Student: A proline sits between an asparagine and a pair of isoleucines in a loop of PurS, a subunit of phosphoribosylformylglycinamidine synthase. How does an antibody Fv take hold of such a site?

The target sequence is: MLIAKVYITLKKGILDPQGKAVKGALHSLGYEEVKEVRVGKYIELTFEDGDLSLLKDKVDEMCKRILTNPIIEDYTFEIVEG

The starting Fv is: VH: QVQLVQSGAEVKKPGSSVKVSCKASGGSISNSLISWVRQAPGQGLEWMGWIIPFYEATNYAQKFQGRVIITADESSNTAYMELNSLKSEDTAVYYCAKSAQSKDPFGSLYFDNYMVIWGQGTMVTVSS VL: DIVLTQTPLSLPVSLGDQASISCRSSQSLDDFSGGNSLHWYLQKPGQSPKLLIYKVSNRFSGVPDRFSGSGSGTDFTLKISRVEAEDLGVYFCSQDPYDPPQTFGAGTKLELK

Folding the sequences together gives this model.
């Protein structure tokens, strides 16, 4: 089995409203040392074994077409054997 | 449903600045991608930049980087485009436009750049 | 920047004619995610542009079925099966700037002979 691990975050310089809310909650609980919170998405895709090069192209296509909003998000991914 | 109404025509001298407003009704600009596009007399369309107020995000065309400032005031539901250091070549009609948006499978905002709602345009004339 | 070249720049027609407008991009648009990134607008005299076709072939709400879009790669076409008076004006193609800036074609003026 091959597993694509996809890591999705808001682009640098974009306000993260969810991160801002989490930071506020942490400060209210006394964790004032937290300077910034960024909340992203983590997606795992499972595949049958196959050509790794072709799979990388397909995963990249999936990220661009449906898994992210490319106007406001960046992504990285890695494919590992599971 | 959503309408964009822009401020009136302006006549400016070279070297000055102009700030065009774009007020939305029938919907909030907070969750919108608002673009600014200009059209010189008898010419085509030129994209200047966009703003997404919810994310406090802007993107400017390289040609206008350093001269254009796009802002939004969510309390008045109004976007603004300010163009500085005006030249005669900046004489144009300036449009604001709202891009298409939908939700991704997680319910988060998804934007496209094609423009579904346009303001009426604001003529800016730069002359001595 | 991606350059969009429209032909013809002026298209004289009689009412009821079929009209065809070409938009050619300097790069393949097949490389951009989220489907096809080529759109068409109509600007009638004295008006703002209005969206006609998005993502190559999708008619926007309220656009008559006499308008159709097609194409892929670098070559795209807008067709009007039977031109009506309200179809007169300037047609622009545009591309969606995921990486490069959004750009527009120079326009095609559809006008009466």

Tutor: That proline is target Pro70, numbering sequentially along each chain, as we also do for the antibody. All structures and binding effects here are computed, not measured.

At the start, light Tyr98 rests on Pro70, and heavy Leu33 and Trp50 on target Ile71. Heavy Tyr55, in CDR-H2, lies against target Leu10, Ile14, Pro17 and Ile72, with a backbone-to-backbone hydrogen bond to Leu15. From CDR-H3, heavy Leu109 and Tyr110 meet target Asn69, while heavy Asp104 forms a salt bridge with target Lys41.

Student: What does light Asp31Tyr do?

Tutor: Predicted affinity is about the same. The aspartate, in CDR-L1, has no lasting contact with the target, and the tyrosine only grazes target Lys64 and Arg65, perhaps too lightly to matter. The starting Fv remains the working design.

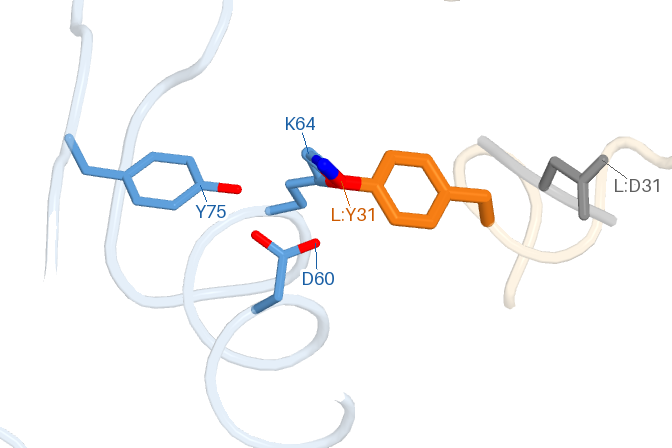
Light Asp31Tyr near target Asp60, Lys64 and Tyr75, with the old side chain gray, the new one orange and target residues blue. Only one of the repeated predictions is pictured each time, with dashes for its possible hydrogen bonds; the text counts only contacts that most of the models share.

Student: And heavy Phe54Met/Ala57Tyr, both in CDR-H2?

Tutor: This mutant is a better predicted binder and becomes the working design. Phe54 lies against target Pro17, whereas methionine only brushes Leu15 and Pro17. Tyr57 keeps the alanine's contact with target Ile14, and elsewhere heavy Phe111 gains one with Ile72. A broad ring may cover Ile14 better than a methyl group, but neither swap can be credited alone.

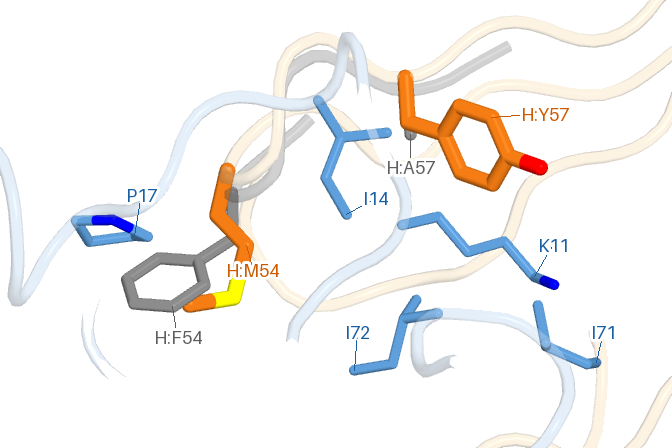
Heavy Phe54Met/Ala57Tyr with target Lys11, Ile14, Pro17, Ile71 and Ile72.

Student: How does heavy Leu109Gln/light Tyr98Phe compare?

Tutor: It ranks level with the working design, so neither swap is kept. Heavy 109 hydrogen-bonds to target Asn69 through its backbone, which glutamine does just as leucine does. In CDR-L3, phenylalanine covers target Pro70 and Ile71 like the tyrosine, suggesting that the hydroxyl is dispensable.

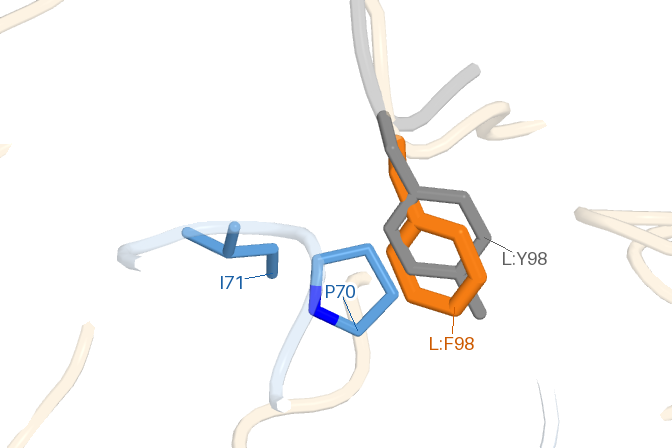
Light Tyr98Phe beside target Pro70 and Ile71.

Student: What about light Phe32Ile/Ser33Thr in CDR-L1?

Tutor: Predicted affinity hardly moves, and the working design stands. Phe32 leans on Glu61 and Arg65 of a target helix, while isoleucine just skims Glu61. Threonine keeps the serine's contact with target Lys64 and adds Glu61. The loss and gain may cancel, or both may be minor.

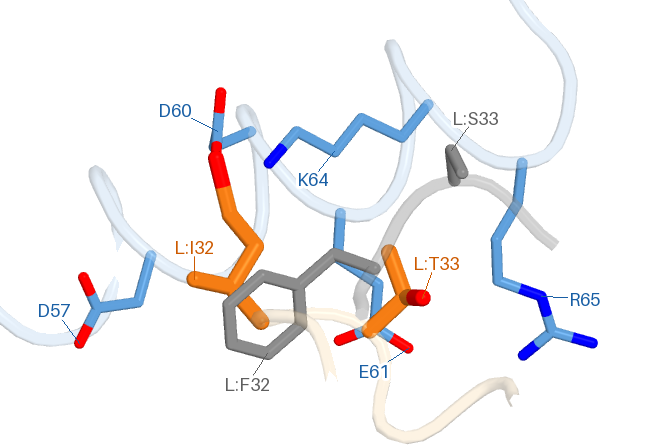
Light Phe32Ile/Ser33Thr, with the old binder laid onto the new pose, near target Asp57, Asp60, Glu61, Lys64 and Arg65.

Student: Does heavy Pro105Thr make a difference?

Tutor: It ranks about the same, so proline stays. Both side chains sit against target Ile66 from CDR-H3. The loop apparently does not need proline's rigid ring, but a small, partly polar replacement offers no evident advantage.

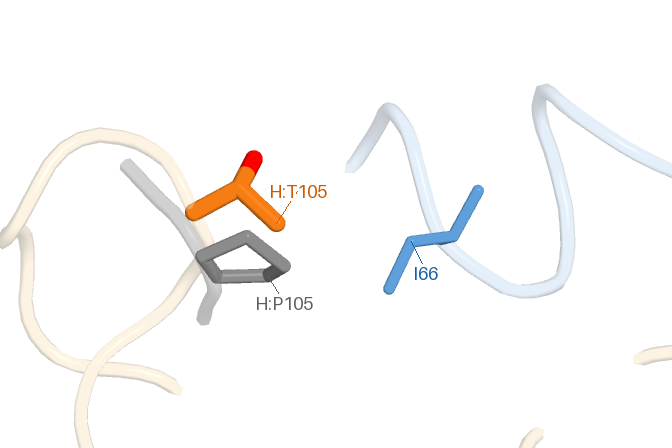
Heavy Pro105Thr next to target Ile66.

Student: What happens with heavy Leu109Thr/light Asp31Tyr?

Tutor: Predicted affinity increases, and both swaps enter the working design. Threonine preserves the backbone hydrogen bond to target Asn69, light 31 has no stable contact before or after, and heavy Phe111 now reaches target Ile71. Since Asp31Tyr alone makes no difference in the starting Fv, it is tempting to think the branched threonine adjusts CDR-H3. The background has changed, though, and threonine is not tested alone.

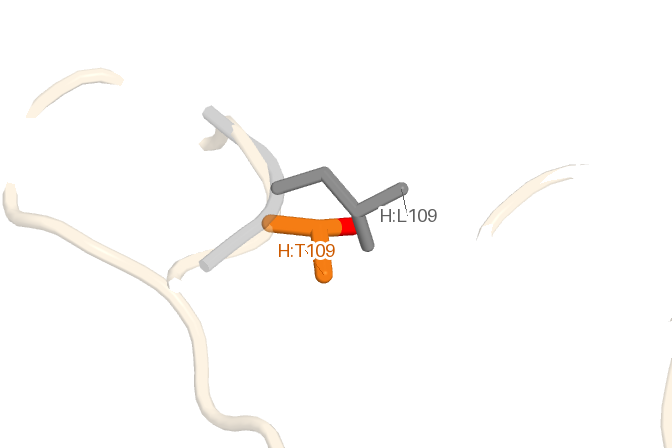
Heavy Leu109Thr, with no target residue close enough to be drawn.

Student: And light Tyr98His?

Tutor: The ranking is essentially unchanged, and tyrosine is retained. Histidine rests on target Pro70 as tyrosine does. Flat rings often stack well against proline, which may be why tyrosine, phenylalanine and histidine all serve here.

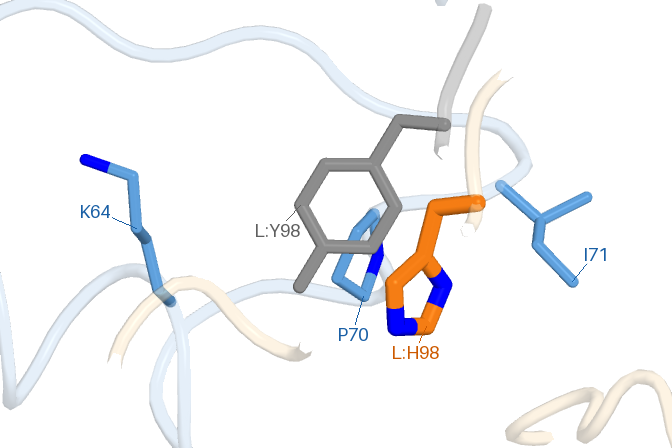
Light Tyr98His with target Lys64, Pro70 and Ile71.

Student: What comes of light Gly35Ile?

Tutor: It is neither a better nor a poorer predicted binder, and is set aside. Neither residue at this CDR-L1 position holds a contact with the target. Heavy Phe111 loses touch with target Ile71, without an evident cost.

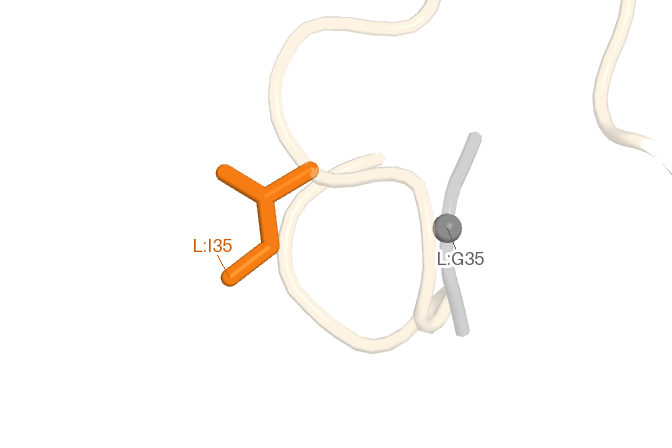
Light Gly35Ile, with the old binder laid onto the new pose and no target residue near enough to draw.

Student: How does heavy Pro105Ile fare?

Tutor: It ranks better, so Ile105 joins the working design. The partner is target Ile66 both before and after. Threonine is also branched and brings no gain, so the likely explanation is that a larger, wholly nonpolar side chain fits more closely against the target's isoleucine.

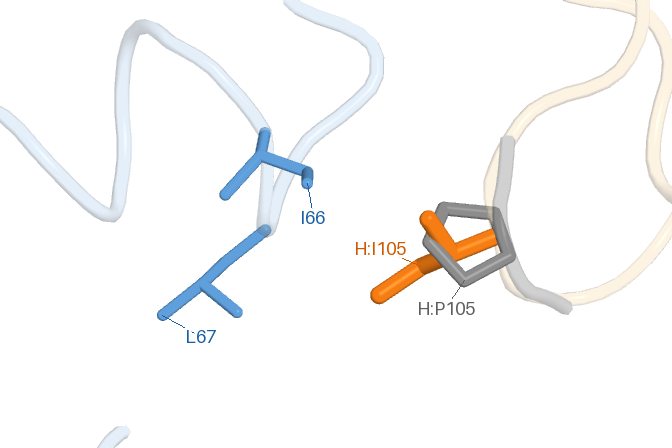
Heavy Pro105Ile beside target Ile66 and Leu67.

Student: What about heavy Tyr55Val/light Phe32Glu?

Tutor: Predicted affinity decreases sharply, and the mutant is dropped. Valine keeps the backbone bond to target Leu15 and the contact with Ile14, but misses Leu10, Pro17 and Ile72, which the tyrosine reaches. Light 32 gives up its contact with target Arg65 and places a negative charge near Glu61. Heavy Tyr57 also loses target Lys11, and heavy Phe111 loses Ile71. Both the uncovered hydrophobic patch and charge repulsion could contribute.

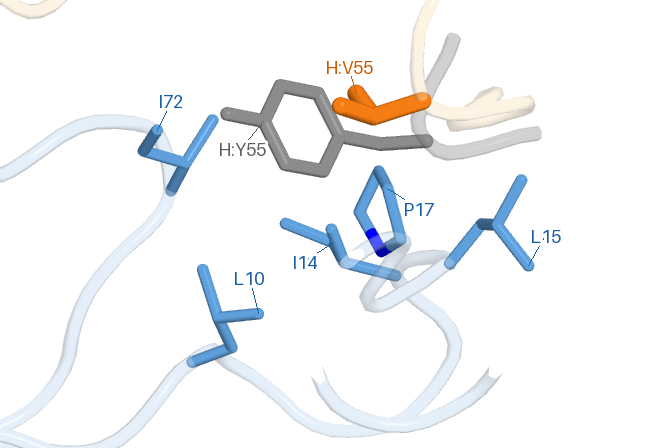
Heavy Tyr55Val among target Leu10, Ile14, Leu15, Pro17 and Ile72.

Student: And heavy Tyr57Ala/Phe111Tyr?

Tutor: That is a poorer predicted binder, so the working design stays. Tyr57 spans target Lys11 and Ile14, while alanine reaches only Ile14. Tyr111 keeps the phenylalanine's contacts with target Ile71 and Ile72, but brings a hydroxyl to a nonpolar surface. The result fits a useful role for Tyr57, although that hydroxyl could also be responsible.

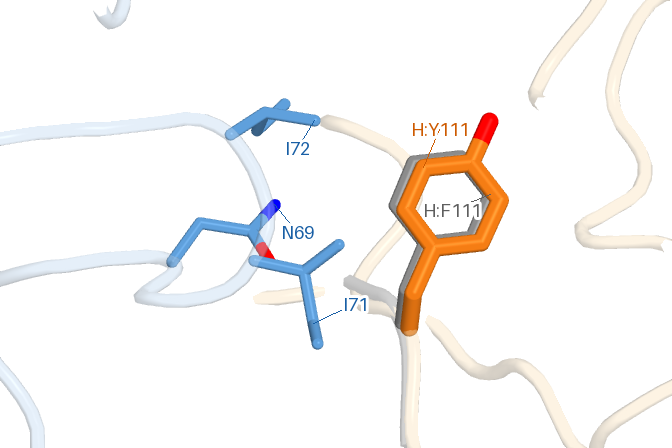
Heavy Phe111Tyr with target Asn69, Ile71 and Ile72.

Student: What is the effect of heavy Ser99Gly?

Tutor: It ranks much as before and is not adopted. At the base of CDR-H3, neither serine nor glycine engages the target consistently, and the loop seems to tolerate losing the side chain.

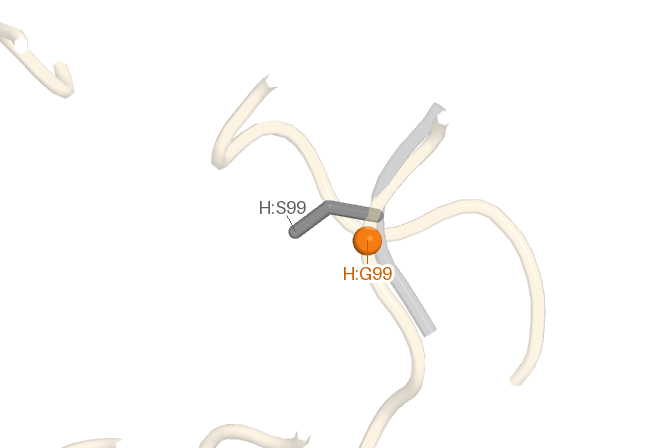
Heavy Ser99Gly, with no target residue within drawing range.

Student: How about heavy Tyr55Ser/Phe106Met?

Tutor: This one ranks far worse and is discarded. Serine holds none of the tyrosine's contacts, not even the backbone bond to target Leu15. Methionine only grazes target Lys41, where Phe106 sits firmly, and the Fv adopts a different pose. Both mutants that shrink Tyr55 suffer badly, which suggests an anchor, though each carries a second swap.

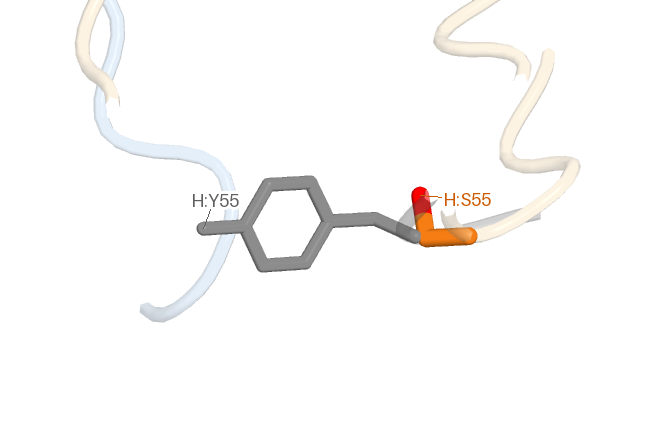
Heavy Tyr55Ser, with the old binder laid onto the new pose and no target residue close enough to show.

Student: What does heavy Tyr57Ile/light Tyr98Arg give?

Tutor: A much poorer predicted binder, so both tyrosines stay. Isoleucine keeps target Ile14 but loses Lys11. Arginine keeps target Pro70 but loses Ile71, as does heavy Phe111. Histidine at light 98 is tolerated while touching only Pro70, so lost contact alone is a weak explanation there. A long, charged side chain may suit this nonpolar spot badly, but its effect cannot be separated from losing the ring at heavy 57.

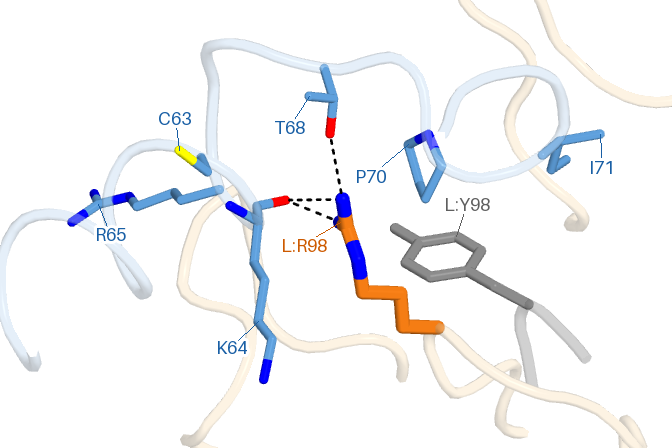
Light Tyr98Arg with target Cys63, Lys64, Arg65, Thr68, Pro70 and Ile71.

Student: And light Ser37Leu?

Tutor: Predicted affinity increases, making this the working design. Neither serine nor leucine has a steady target contact, yet their CDR-L1 neighbours gain some: light Tyr31 settles against target Lys64 and Pro70, and light Phe32 against Lys64. Leucine plausibly props up the loop so that those rings face the target.

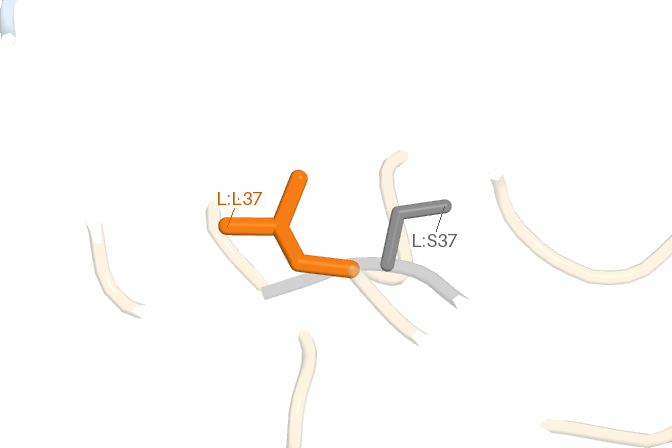
Light Ser37Leu, with no target residue near enough to appear.

Student: Which design is best overall?

Tutor: That one, carrying heavy Phe54Met/Ala57Tyr/Pro105Ile/Leu109Thr and light Asp31Tyr/Ser37Leu. It ranks far better than the start, with a confidently predicted interface.

Its sequence is: VH: QVQLVQSGAEVKKPGSSVKVSCKASGGSISNSLISWVRQAPGQGLEWMGWIIPMYEYTNYAQKFQGRVIITADESSNTAYMELNSLKSEDTAVYYCAKSAQSKDIFGSTYFDNYMVIWGQGTMVTVSS VL: DIVLTQTPLSLPVSLGDQASISCRSSQSLDYFSGGNLLHWYLQKPGQSPKLLIYKVSNRFSGVPDRFSGSGSGTDFTLKISRVEAEDLGVYFCSQDPYDPPQTFGAGTKLELK

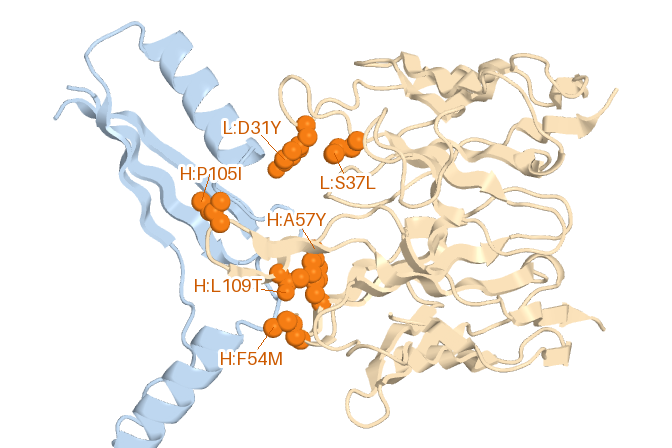
The whole final complex, with the target pale blue, the binder pale orange and side chains that differ from the start as orange spheres.

Student: So what does this target want from a binder?

Tutor: The predictions favor aromatic and nonpolar side chains spread over its loops. Heavy Tyr55 appears central, covering target Leu10, Ile14, Pro17 and Ile72, with heavy Tyr57 alongside on Lys11 and Ile14. Heavy Trp50 meets target Ile71, and heavy Phe111 both Ile71 and Ile72. Target Pro70 accepts any of the rings tried at light 98, while Ile66 prefers isoleucine at heavy 105 over proline or threonine. Light Tyr31 and Phe32 lie against target Lys64, apparently supported by light Leu37, and heavy Phe106 against Lys41.

The modelled hydrogen bonds go to target Leu15, from the backbone of heavy 55, and to Asn69, from heavy Asp104 and the backbone of heavy 109.

The predictions argue against small residues at heavy 55, losing the ring at heavy 57, arginine at light 98 and an acid at light 32 near target Glu61. Each warning comes from paired swaps, so the individual costs remain uncertain.